User: The target is a bacterial T9SS type A sorting domain-containing protein.

Target sequence: MKKFVFTFFILLSLANAKINLDVESTVIPKNQSAIIYAYSHKPSILSVYDNSGRIIYNFLNIGNNVYKLQLSKQGLYIIILKEKETNEMKKFILVLP

Starting minibinder: LPRELRQMPYYTEQLPKAARRFPGEKYIRAAKAMIRIMDEADFLTDEQIDRRFEELFREFDAE

Folding the sequences together gives this model.
Amino acid sequence: MKKFVFTFFILLSLANAKINLDVESTVIPKNQSAIIYAYSHKPSILSVYDNSGRIIYNFLNIGNNVYKLQLSKQGLYIIILKEKETNEMKKFILVLP
Amino acid sequence: LPRELRQMPYYTEQLPKAARRFPGEKYIRAAKAMIRIMDEADFLTDEQIDRRFEELFREFDAE
Repeated sequence: MKKFVFTFFILLSLANAKINLDVESTVIPKNQSAIIYAYSHKPSILSVYDNSGRIIYNFLNIGNNVYKLQLSKQGLYIIILKEKETNEMKKFILVLP
Repeated sequence: LPRELRQMPYYTEQLPKAARRFPGEKYIRAAKAMIRIMDEADFLTDEQIDRRFEELFREFDAE
């Protein structure tokens, strides 16, 4: 009885998992692709901004996805995964000269 | 606009400052540490961010 309730609660917790955003490397050399891992249960937007605040990529994300992106200019980039009205995560990537 | 975009001029100033101050691999380690501060910035005031960057420079200077 107790073991079943505990197992059920764990399964419910997994079903309500938050969005997740991660990057393979936060500092990459020029000409290396950025590798971004995104997870969301619901439709969310993965956006990538350059250091001028210009959006350079904008994807609809559902489920687990891996994005392999070219960040052609050196500098700092912001990656944002946003689920409408609930959750937002952000990561930064520095592209070396 | 996200707060991080509004703060981009500040962040893009700190990274070249570190590049001028720390050689080679030390700069890479410092840059990664700065990015960790940026990742936590939603939980920090602007003053706390400034102090975290100041502490970071002091720590790397001491190496």

Model: All structures and effects on binding discussed here are computed, and none has been tested experimentally.

User: What does D39E do to the binder?

Model: It is predicted to strengthen binding. Asp39, in the binder's second helix, only grazes target Lys90, Lys91 and Phe92, whereas Glu39 rests against Phe92, probably because its extra methylene extends its reach. Binder Ile28 also gains contact with target Val27, and binder Ile35 with target Phe92. This variant becomes the template for further mutations.

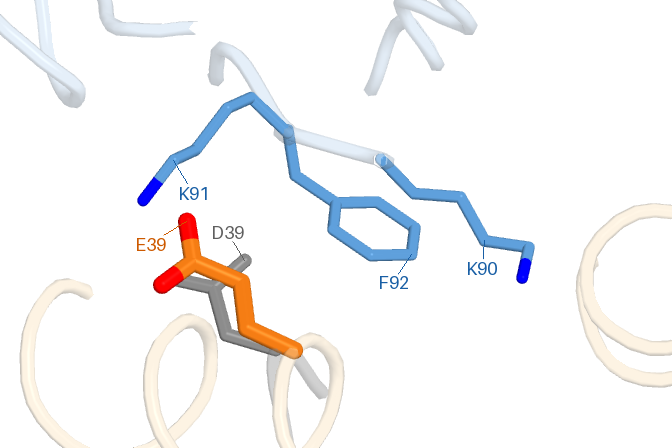
D39E beside target Lys90, Lys91 and Phe92, with the old side chain gray, the new one orange and target residues blue. Each close-up shows one of several predicted models, with close polar atoms joined by dashes; the text counts only contacts that most of the models share.

User: How about P2L+M8F?

Model: The pair is strongly disfavored by the calculation. In the first helix, Met8 lies against target Asn51, Leu76 and Ile78, but Phe8 finds no lasting partner. Loop position 2 trades target Ile80 for Gly53 and Ile78, while binder Leu5, Tyr11 and Ile28 lose target Tyr49, Phe92 and Val27, respectively. A rigid ring may fit poorly where flexible methionine sits, though neither mutation can be blamed alone. The template stays.

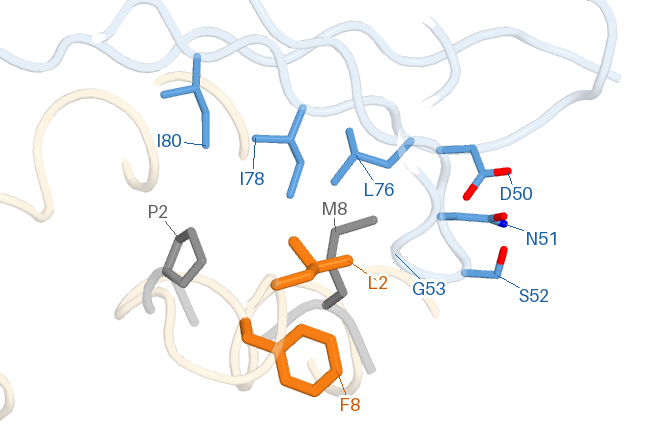
P2L+M8F with target Asn51, Gly53, Leu76, Ile78 and Ile80.

User: And L5Y?

Model: This variant is expected to be a much weaker binder and is dropped. Leu5, in the first helix, meets target Tyr49, Gly53 and Ile78. Tyr5 keeps these and reaches target Asp50 and Ser52, hydrogen bonding to their backbones. The contacts do not explain the loss, although the larger ring may be hard to accommodate.

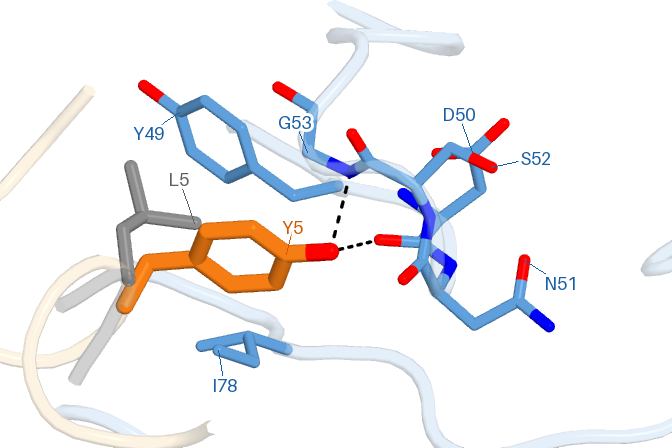
L5Y among target Tyr49, Asp50, Ser52, Gly53 and Ile78.

User: What happens with L15I+M38V?

Model: Together they are predicted to diminish binding sharply, so neither is kept. Leu15 in the first helix touches target Leu76 and Leu94, and Met38 in the second touches target Leu76 and Phe92. The variant cannot be placed reliably on the target. Both replacements are hydrophobic but branch close to the backbone, which may suit these helices and their packing less well. Their separate effects are unknown.

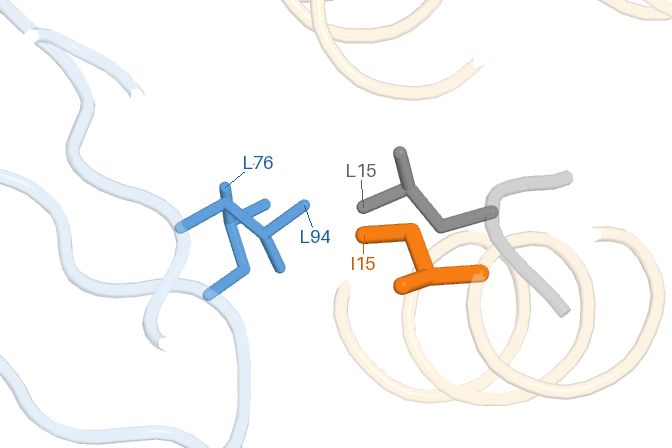
L15I near target Leu76 and Leu94.

User: How does K32G+I35M fare?

Model: It is predicted to be highly deleterious, and the template stands. In the second helix, Lys32 leans on target Val27, and Ile35 on target Thr26 and Phe92. After the mutations, no dependable bound arrangement emerges. Glycine removes a side chain and tends to loosen helices, while methionine changes the packing shape. Either could contribute.

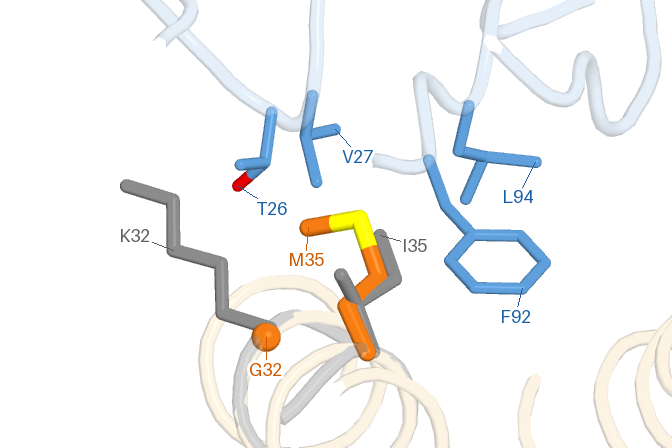
K32G+I35M laid onto the template's pose, with target Thr26, Val27, Phe92 and Leu94.

User: What about I35T?

Model: It is predicted to weaken binding greatly. Binder Ile35 spans target Thr26 and Phe92, but with Thr35 the binder's position is uncertain. Threonine retains the branching yet is smaller and polar, suggesting that this site needs nonpolar bulk. Ile35 stays.

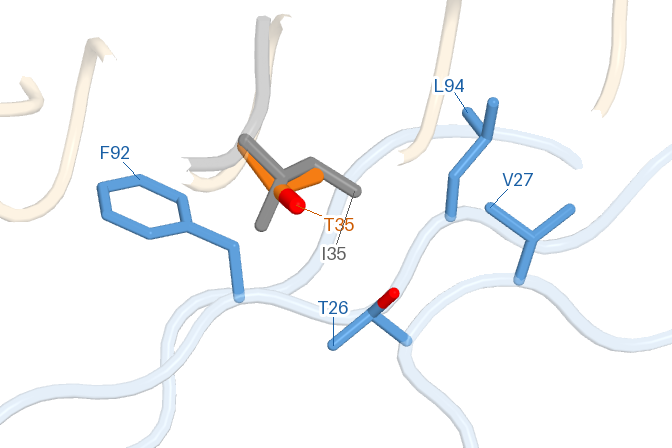
I35T facing target Thr26, Val27, Phe92 and Leu94.

User: What is the effect of E39Y?

Model: It is heavily disfavored by the calculation, so Glu39 remains. The glutamate lies against target Phe92, while the tyrosine variant yields no trustworthy complex. An aromatic neighbor does not guarantee room for another ring, and an acid may better suit the nearby target Lys90 and Lys91.

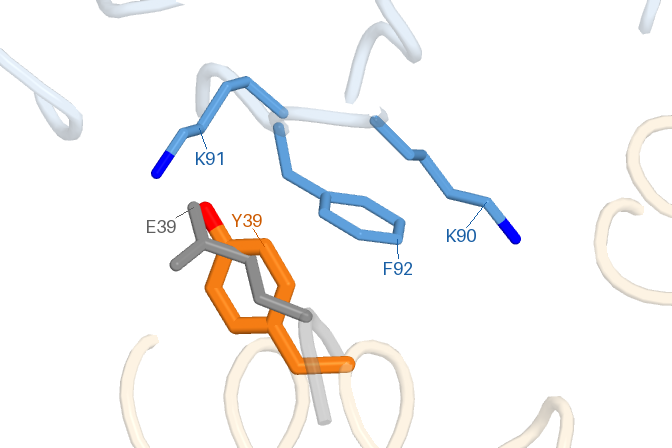
E39Y beside target Lys90, Lys91 and Phe92.

User: And E4R?

Model: This mutation is predicted to weaken binding. Glu4, in the first helix, contacts target Ile78, Lys90 and Phe92 and forms a salt bridge with Lys90, though it sits near the like-charged target Glu88. Arg4 pairs with Glu88 instead and touches target Ile80 and Lys90. The new salt bridge apparently does not repay the lost interactions, and the template is unchanged.

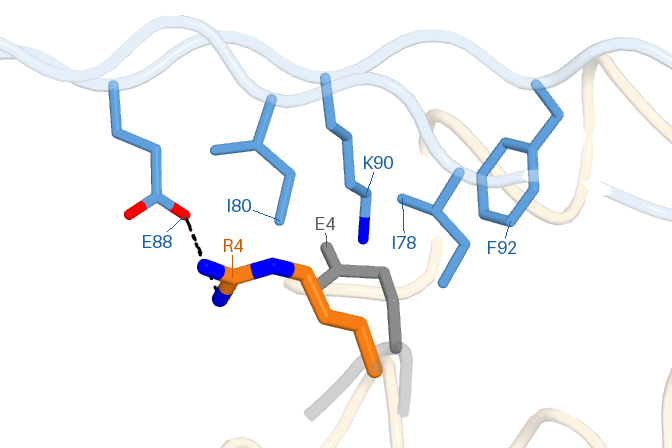
E4R with target Ile78, Ile80, Glu88, Lys90 and Phe92.

User: What does R6K+D42E do?

Model: The pair is predicted to be beneficial, and both mutations join the template. Position 6, in the first helix, has no persistent target contact as either residue. Loop position 42 keeps its salt bridge with target Lys90. The longer glutamate may form that bridge more comfortably, but the contacts do not settle this, and neither mutation can take sole credit.

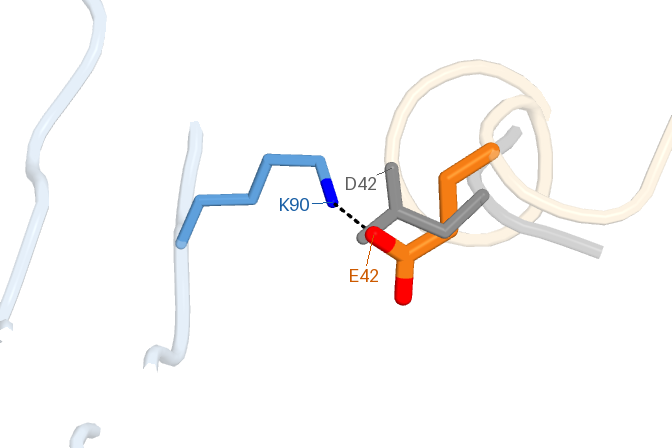
D42E next to target Lys90.

User: How about K32M?

Model: A far weaker binder is expected, so Lys32 is retained. That lysine contacts target Val27, and the methionine variant has no well-defined placement. Methionine could in principle offer similar packing, so the contact alone does not explain this. Lysine's charge or polarity may matter.

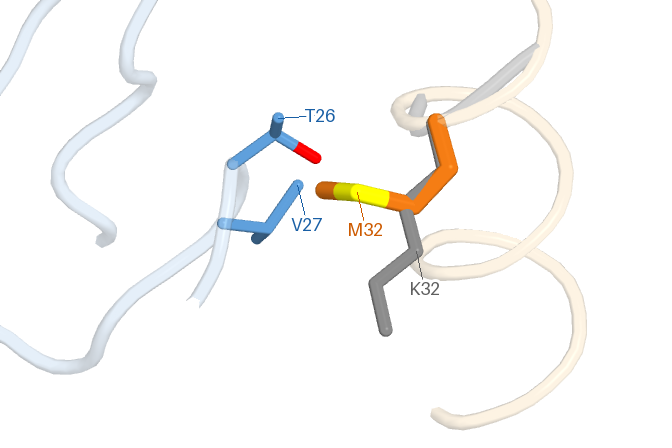
K32M laid onto the template's pose, near target Thr26 and Val27.

User: What comes of E39R?

Model: It is predicted to be severely deleterious and is discarded. In the current template, Glu39 forms a salt bridge with target Lys91 as well as touching Phe92. With arginine, the binding geometry is unresolved. Placing a positive charge beside the target's lysines plausibly turns attraction into repulsion.

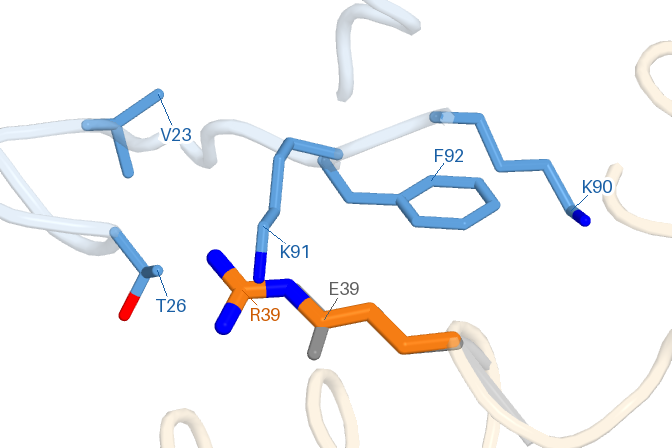
E39R laid onto the template's pose, with target Val23, Thr26, Lys90, Lys91 and Phe92.

User: And M8Q?

Model: This change is predicted to diminish binding greatly. Binder Met8 nestles against target Asn51, Leu76 and Ile78, whereas the glutamine variant is not docked with any certainty. Glutamine is similar in length, but its polar amide probably suits the leucine and isoleucine poorly. Met8 stays.

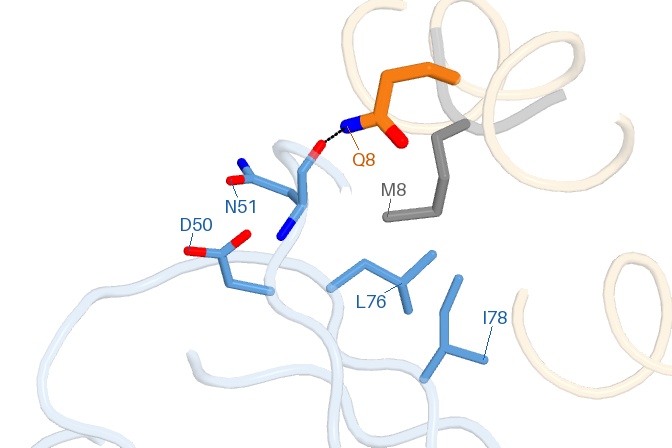
M8Q beside target Asp50, Asn51, Leu76 and Ile78.

User: What about L5G?

Model: The calculation strongly disfavors it, and the template holds. Here Leu5 only brushes target Gly53 and Ile78, and Gly5 makes no sustained contact. Binder Glu4 also loses its packing and salt bridge with target Lys90, and binder Met8 loses target Leu76. Glycine may destabilize the first helix and so unsettle its neighbors.

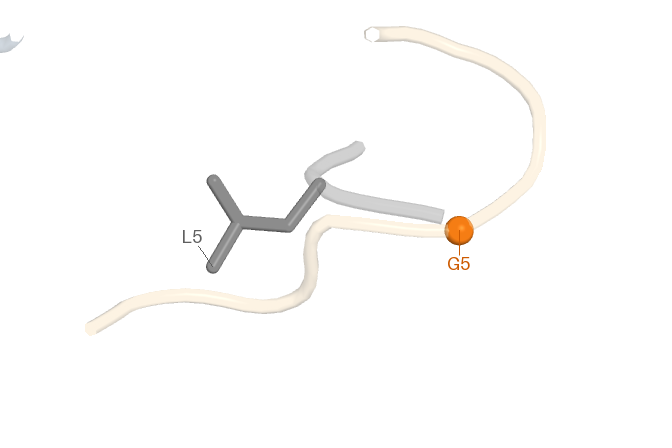
L5G with the old binder laid onto the new pose and no target residue close enough to draw.

User: How does E4Y fare?

Model: It is predicted to boost binding. In this template, Glu4 engages only target Lys90, through packing and a salt bridge. Tyr4 gives up the bridge but spreads across target Ile78, Ile80, Glu88 and Lys90, and binder Glu39 gains a backbone hydrogen bond with Lys90. A broad, uncharged ring may suit this patch of nonpolar and oppositely charged residues better than glutamate or arginine does. E4Y enters the template.

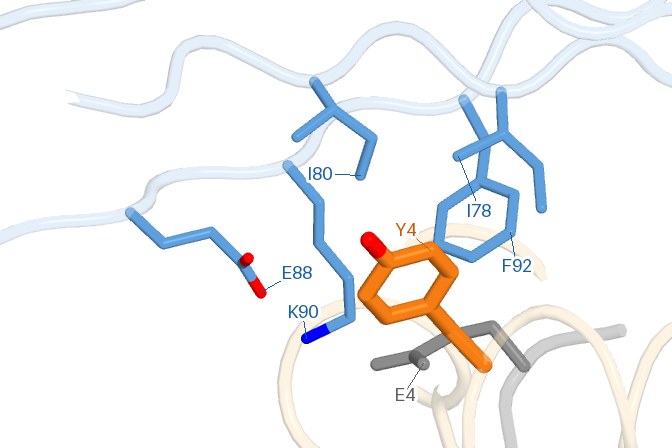
E4Y with target Ile78, Ile80, Glu88, Lys90 and Phe92.

User: What happens with L5N?

Model: Binding is predicted to weaken drastically, so Leu5 is kept. The leucine now rests on target Tyr49, while the asparagine variant lacks a reliable binding mode. Asparagine is polar and a poor helix former. Taken with tyrosine and glycine, it suggests a need for a medium-sized, helix-friendly hydrophobic residue.

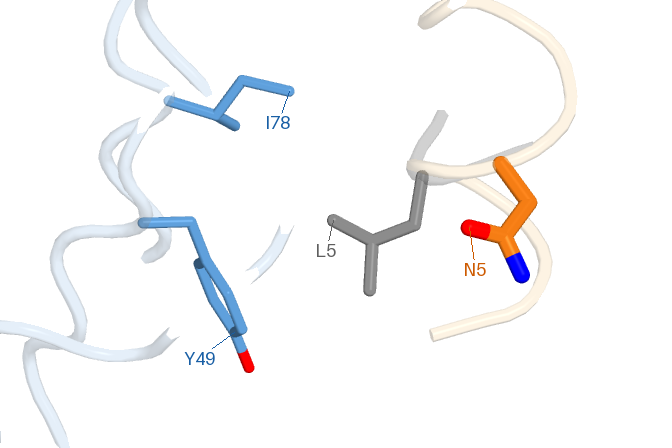
L5N near target Tyr49 and Ile78.

User: And L1M?

Model: It is predicted to be neutral. Neither leucine nor methionine at the binder's N-terminal loop stays in touch with the target, which fits the lack of effect. The template keeps Leu1.

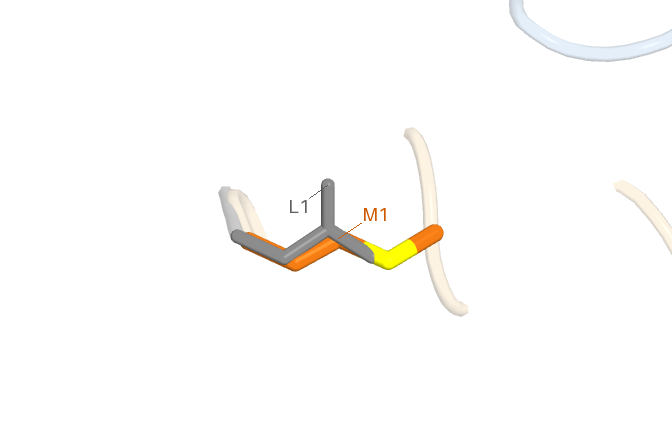
L1M, with no target residue close enough to draw.

User: Which design is best overall?

Model: The template carrying E4Y+R6K+D39E+D42E is expected to be a much stronger binder than the starting design, and its interface is modeled with confidence.

Final sequence: LPRYLKQMPYYTEQLPKAARRFPGEKYIRAAKAMIRIMEEAEFLTDEQIDRRFEELFREFDAE

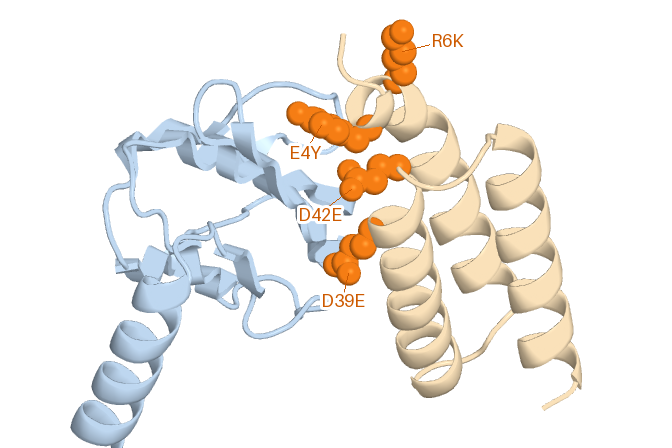
The whole final complex, with the target pale blue, the binder pale orange and the side chains changed by E4Y+R6K+D39E+D42E as orange spheres.

User: What does this target want from a binder?

Model: The predictions favor closely fitted hydrophobic side chains over the target's strand residues Tyr49, Leu76, Ile78, Phe92 and Leu94. Binder Leu5, Met8 and Ile35 have the clearest support. Leu15 and Met38 are changed only together, and the roles of Tyr11 and of Ile28, which meets target Val27 and Leu96, rest on contacts alone.

Around that core, they favor tyrosine at binder position 4 over target Ile78 and Ile80, lysine at 32 beside target Val27, and glutamates at 39 and 42 facing target Lys91 and Lys90, although Glu42 is introduced only alongside Lys6.

They disfavor polar replacements at binder positions 5, 8 and 35, glycine in the contacting helices, arginine at 4 or 39, methionine at 32, and tyrosine at 5 or 39, even where the ring adds hydrogen bonds.